The target was a profilin-like protein from Veneridae.

Target sequence: MNGLGWYHEGSILATGLDSAGNMRMSWDDHIKELQKRGADEACICGHDGNMWAKSAGFNASQREIATVIKAAKDEPISDDEKLELDKVPFMKIDSLKGEHTGCNLVSKNSGEKVFCCVACSNKAVVFVTKTGQHQRKAVGICEYQVKYLKDAGY

Starting minibinder sequence: SILRRVIAILFQILAVLNDIMRKRVIEQLEAEEEESEEDREINDELEETYNILVDMLLEAVEEEEQQ

Folding the sequences together gives this model.
């Protein structure tokens, strides 16, 4: 049977339908869409930190991701854990207000700052990073994606 | 201390600015509209202000950590 995309294991694990039942998008397609909306780098993962998809330049480890997710959930970080992504240290600025569990972070390195927004849906966690003039968009882009995922049952 | 109070105020201001800016971005995305020239100028000024405050916050936090 010519599988209309549904037998491809990666497509099943990385794909969700939108709320209208339109064409299924892979998790990689969701990353591309986030980048089209202005994310410099992005990642969609499970709450355990296992990455489902990421942009090419999102090079954080699962351990780093799991630690940042703890910060996004206002959970304590132990003394031997560091708030880092791709070895770059970050500081949590604030927790997201309202509908979504998550937080905003800024890099502590010298030079150009990297902003990261992390937001949780029921099954997924979305990371969006931005540098430069449009850093403010990270929060909106990230929360918009999480709202989409929640509405689709994720 | 005064430094700790300044840090707390900066966090509060940044949280308010983050909320304002995210709402503007979400509204633009939901409307599928391009950013107008007037909105772009406002957003650029908000972003510049935000970045200055982040720089101040990072410096203040580093200073507090050295005390």

Every structure and effect reported here came from computational prediction rather than measurement.

Versus the starting design, which served as the first baseline, the N18Q and V54F double mutant was predicted to bind worse. On the binder's first helix, Asn18 had hydrogen-bonded to the target's Asp94, whereas Gln18 lay against Val139. On the second helix, Val54 had rested on the target's Val106 and Phe115, but Phe54 found no stable partner. The binder's Leu14 also left Ile93, and its Glu35 and Asn43 left Arg136. The ring may have fitted poorly, though this mutant could not separate the two mutations.

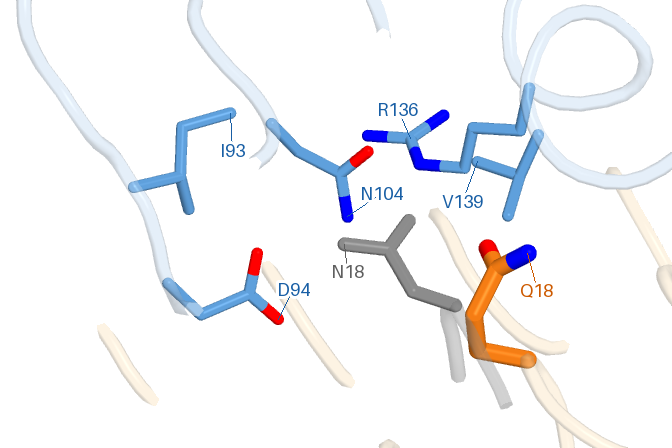
N18Q among the target's Ile93, Asp94, Asn104, Arg136 and Val139, with the old side chain gray, the new one orange and target residues blue. In every panel, a dashed line is a polar contact in that particular model; only those that persist from model to model count as bonds in the text.

The E47R mutant was expected to lose affinity for the target. Glu47, on the second helix, had formed a salt bridge with the target's Arg136 and hydrogen bonds to the backbone of His134 and Gln135. Arg47 bonded to the backbone of Gln133 instead and placed its positive charge beside Arg136. Trading attraction for repulsion probably explained the loss, which a new bond from the binder's Asn51 to Gln135 did not offset.

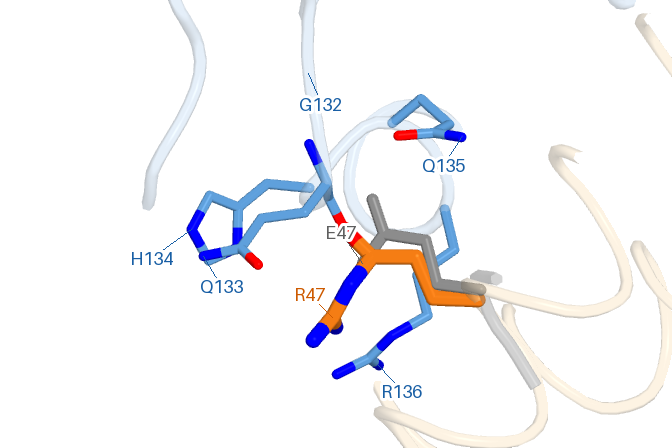
E47R beside the target's Gln133, His134, Gln135 and Arg136.

Carrying F11R, the design was predicted to be a stronger binder than the baseline. Phe11, on the first helix, had lain against Met91 and Ile93 in a target strand. Arg11 hydrogen-bonded to the backbone of Lys92 and Ile93, suggesting that this stretch offered carbonyl groups that a long donor could reach and a phenyl ring could not use. Elsewhere, the binder's Asn51 gained a bond to Gln135, while its Asn18 lost the one to Asp94. This mutant became the baseline.

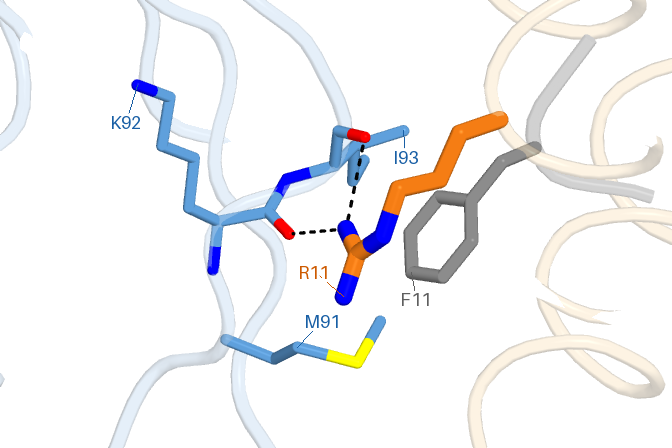
F11R beside the target's Met91, Lys92 and Ile93.

V61L made the binder much looser than the baseline in the prediction. Both side chains touched the target's Met91 from near the end of the second helix, so the local contact did not explain the drop. Farther away, the binder's Val54 left Phe115, Asn43 left Arg136, and Glu35 switched from Arg136 to Lys137. Leucine's broader tip may have nudged the helix out of place.

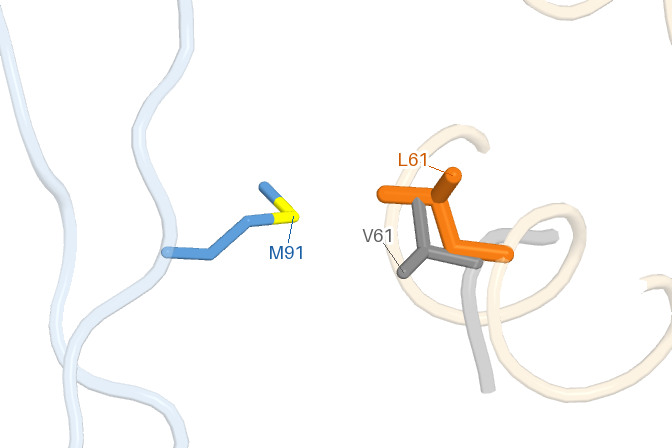
V61L next to the target's Met91.

Versus the baseline, R11Y was modelled as binding worse. Tyr11 touched the target's Ile93 but made none of arginine's backbone hydrogen bonds, and the binder's Ala15 and Leu57 lost contacts nearby. Both aromatic residues had now fared worse than arginine here, supporting the idea that bonding to the strand mattered more than covering it.

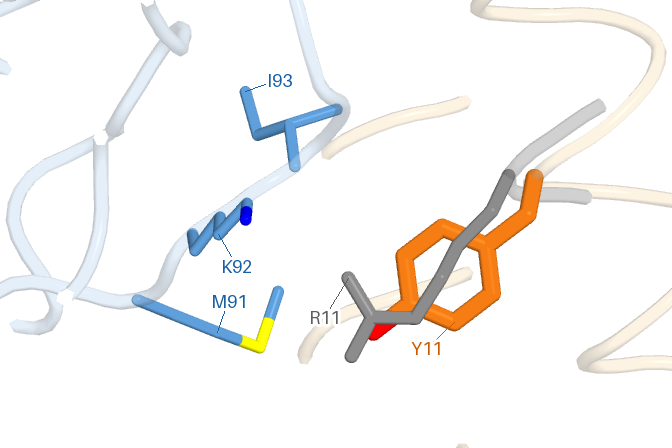
R11Y beside the target's Met91, Lys92 and Ile93.

The L58A mutant was predicted to lose affinity. From the second helix, Leu58 had spanned the target's Met91, Val106, Lys108 and Lys113, whereas Ala58 reached only Met91. A methyl group probably left much of this patch uncovered, including the greasy stems of the lysines, and small gains elsewhere did not compensate.

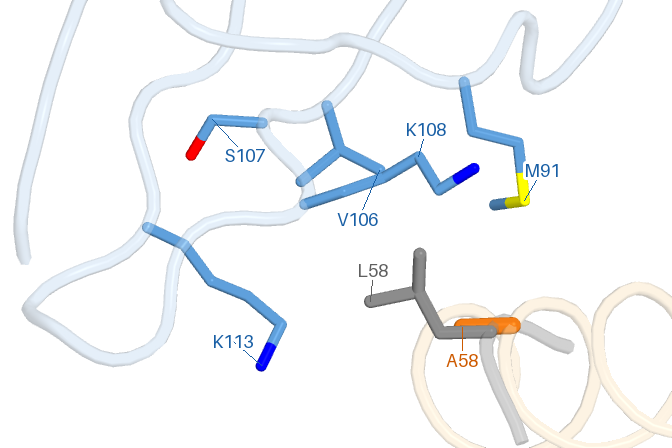
L58A among the target's Met91, Val106, Lys108 and Lys113.

Carrying N18Q alone, the design was computed to be a stronger binder than the baseline. Since the arrival of Arg11, Asn18 had only grazed the target's Asp94, Asn104 and Val139. Gln18, longer by a methylene, settled against Val139, and that reach apparently outweighed the binder's Tyr50 losing contact with Phe115. This cast suspicion on Phe54 in the first mutant, although Asn18 had still had a hydrogen bond to lose then. N18Q joined F11R in the baseline.

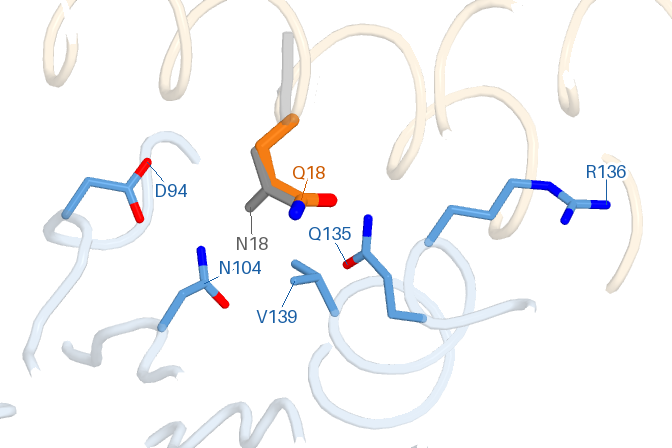
N18Q among the target's Asp94, Asn104, Arg136 and Val139.

Together, A15L and E35Q made the modelled binder much looser than the baseline. On the first helix, Ala15 had only brushed the target's Asp94 and Lys97, and Leu15 pressed a nonpolar group against the charged Asp94. In the binder's loop, Glu35 had formed a salt bridge with Arg136, which neutral Gln35 scarcely reached. Either change could have been costly, and neither was tested alone.

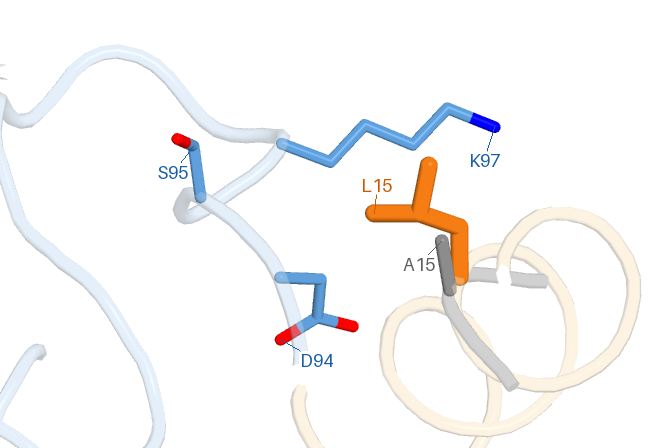
A15L beside the target's Asp94, Ser95 and Lys97.

Versus the baseline, the D19T and L57N mutant was predicted to bind far worse. Position 19, on the first helix, stayed at the fringe of the target's Lys97. On the second helix, Leu57 had rested on Met91, but the shorter, polar Asn57 hardly met it, and the binder's Arg11 lost its bond to the Lys92 backbone. Lost hydrophobic packing was the more plausible cause, though D19T could not be cleared.

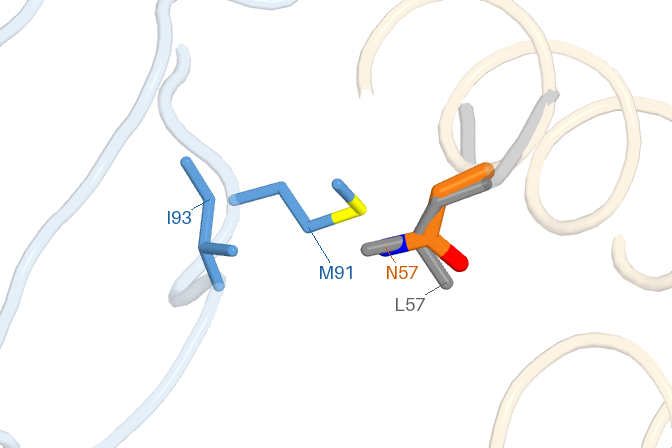
L57N beside the target's Met91 and Ile93.

The L46Q mutant was expected to keep roughly the affinity of the baseline. Neither leucine nor glutamine at this second-helix position made lasting contact with the target, which probably explained the indifference. The mutation was not kept.

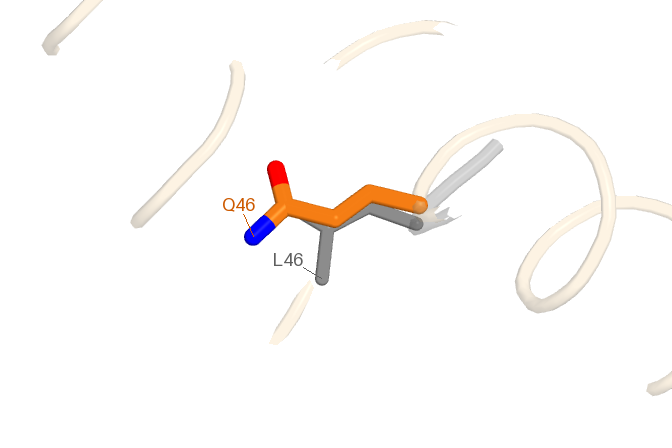
L46Q, with no target residue near enough to be drawn.

Carrying E47D and N51D, the design was predicted to be about as strong a binder as the baseline. Asp47 preserved the salt bridge with the target's Arg136 and still hydrogen-bonded to the nearby backbone. One turn along the helix, Asn51 had bonded to Gln135, while Asp51 paired with Lys113. A shorter acid thus seemed workable at 47, at least alongside Asp51, but the pair was not carried forward.

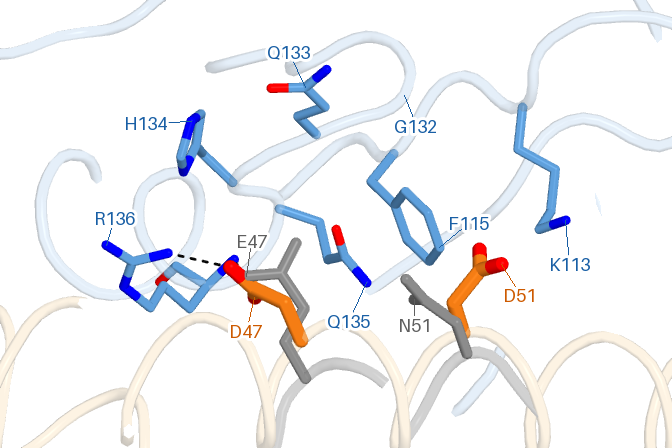
E47D and N51D near the target's Lys113, His134, Gln135 and Arg136.

V61E left the binder neither tighter nor looser in the prediction, and the baseline retained valine. Glu61 still touched the target's Met91, presumably through its methylenes, with the charge free to face solvent. Since glutamate was tolerated and leucine was not, shape may have mattered more here than hydrophobicity.

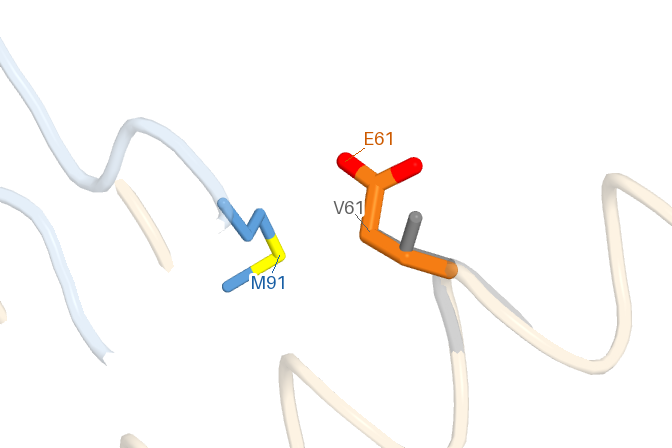
V61E next to the target's Met91.

Versus the baseline, V25W with V54M was computed to bind worse. On the first helix, Trp25 kept valine's contacts with the target's Lys137 and Gly140 and added Ile141, but the binder's Ile26 left Gly140 and its Leu29 left Arg37 and Ile141. Met54 kept Val106 and exchanged Lys113 and Phe115 for Ile93. The indole may have propped the binder away from the target's helix, although the methionine could also have contributed.

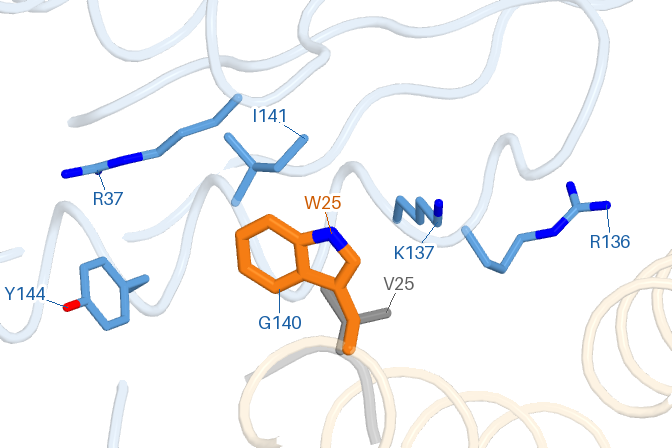
V25W among the target's Arg37, Lys137, Gly140, Ile141 and Tyr144.

The I26L mutant was predicted to hold about the same affinity as the baseline. Like isoleucine, Leu26 on the first helix covered the target's Gly140, and it also reached Tyr144. Either aliphatic shape seemed adequate over the flat spot left by glycine, and Ile26 stayed.

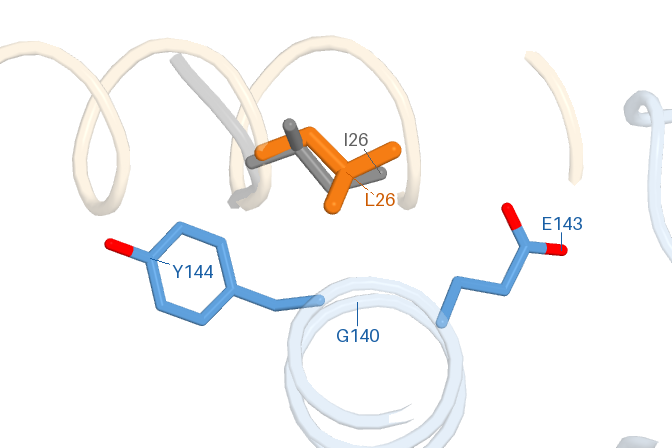
I26L beside the target's Gly140, Glu143 and Tyr144.

Carrying N51D alone, the design was modelled as a far weaker binder than the baseline. Asp51 hydrogen-bonded to the target's Gln135 as Asn51 had, while the binder's Val54 lost contact with Phe115. These changes hardly accounted for so large a drop. Unlike in the mutant with Asp47, the new carboxylate had no positive partner, which may have made it costly to bury.

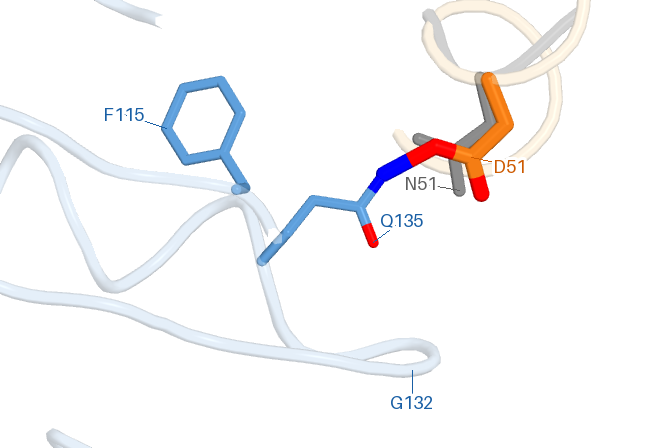
N51D near the target's Phe115, Gly132 and Gln135.

Combined, N51D and V54Q made the binder tighter than the baseline in the prediction. Asp51 gave up the bond to the target's Gln135 for a salt bridge with Arg136. Of valine's partners, Val106, Lys113 and Phe115, Gln54 kept only Val106. Around them, the binder's Tyr50 regained Phe115, Asp44 bonded to His134 and Glu35 moved from Arg136 to Lys137, while Leu14 and Asn43 lost their contacts. Because N51D alone had fared so poorly, Gln54 evidently changed its setting, perhaps letting the helix settle where the acid could reach Arg136. Both mutations entered the baseline.

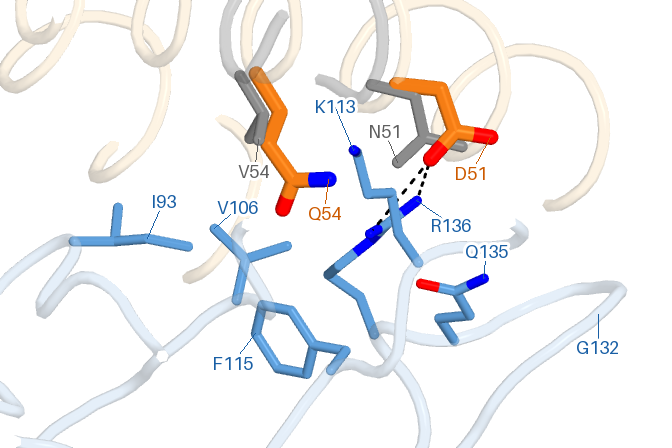
V54Q and N51D among the target's Val106, Lys113, Phe115, Gln135 and Arg136.

Versus this baseline, N43L with D51N was predicted to bind about equally well. On the second helix, Asn43 had only skimmed the target's His134 and Lys137, whereas Leu43 lay against Arg136. Asn51 gave up the salt bridge and bonded to the backbone of Gln133, while the binder's Glu35 and Asp44 took up pairing with Arg136. Asp51 therefore seemed replaceable, at least with Leu43 present and other acids available. The baseline stood.

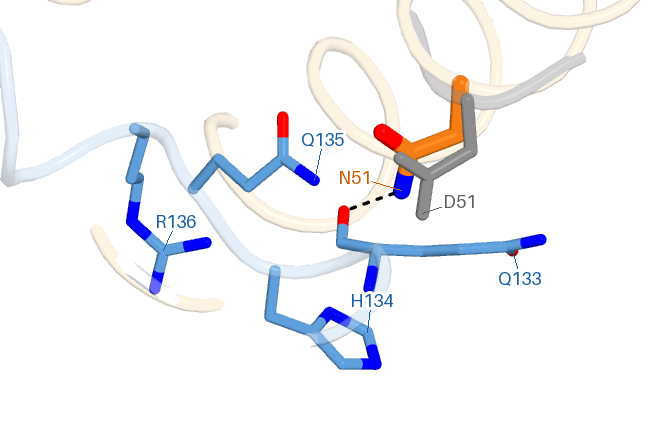
D51N beside the target's Gln133, His134, Gln135 and Arg136.

The best design carried F11R, N18Q, N51D and V54Q. It was predicted to bind far better than the starting design, with a confidently modelled interface.

Final sequence: SILRRVIAILRQILAVLQDIMRKRVIEQLEAEEEESEEDREINDELEETYDILQDMLLEAVEEEEQQ

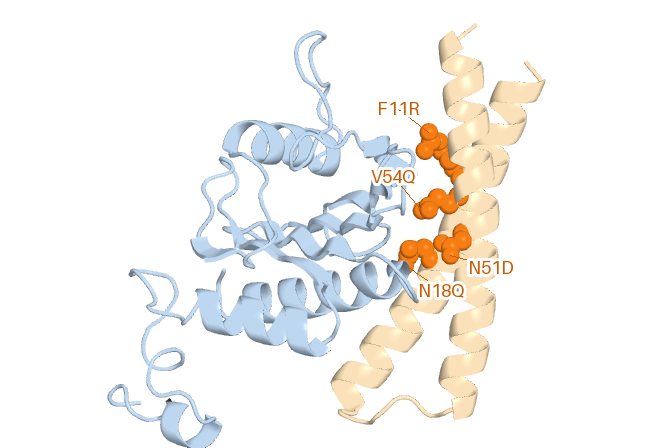
The final complex, with the target pale blue, the binder pale orange and side chains that differ from the start as orange spheres.

On the binder's first helix, the predictions favored arginine over an aromatic ring at 11, where it bonded to the target's Lys92 and Ile93 backbone, and glutamine at 18 to reach Val139. Moderate aliphatic residues at 25 and 26 suited the surface around the target's Gly140. The binder's Met21, Arg22, Leu29 and Glu30 were never varied, but in the final model Met21 lay on the target's Arg136, Arg22 paired with Glu143, and Leu29 and Glu30 met Tyr144.

On the second helix and loop, the predictions favored acids around the target's Arg136 and Lys137, most clearly at binder position 47, with Glu35 and Asp51 in support. Asp51 helped only alongside Gln54, and fared well or acceptably only when it found a positive partner. Leucines at 57 and 58 suited the hydrophobic patch around the target's Met91 and Val106, while position 61 accepted valine or glutamate and position 46 tolerated a polar swap.

The predictions disfavored a positive charge at 47, alanine at 58, leucine at 61 and Asp51 introduced alone. Less certainly, since these came in pairs, they also argued against leucine at 15, tryptophan at 25, a neutral residue at 35, phenylalanine or methionine at 54 and asparagine at 57.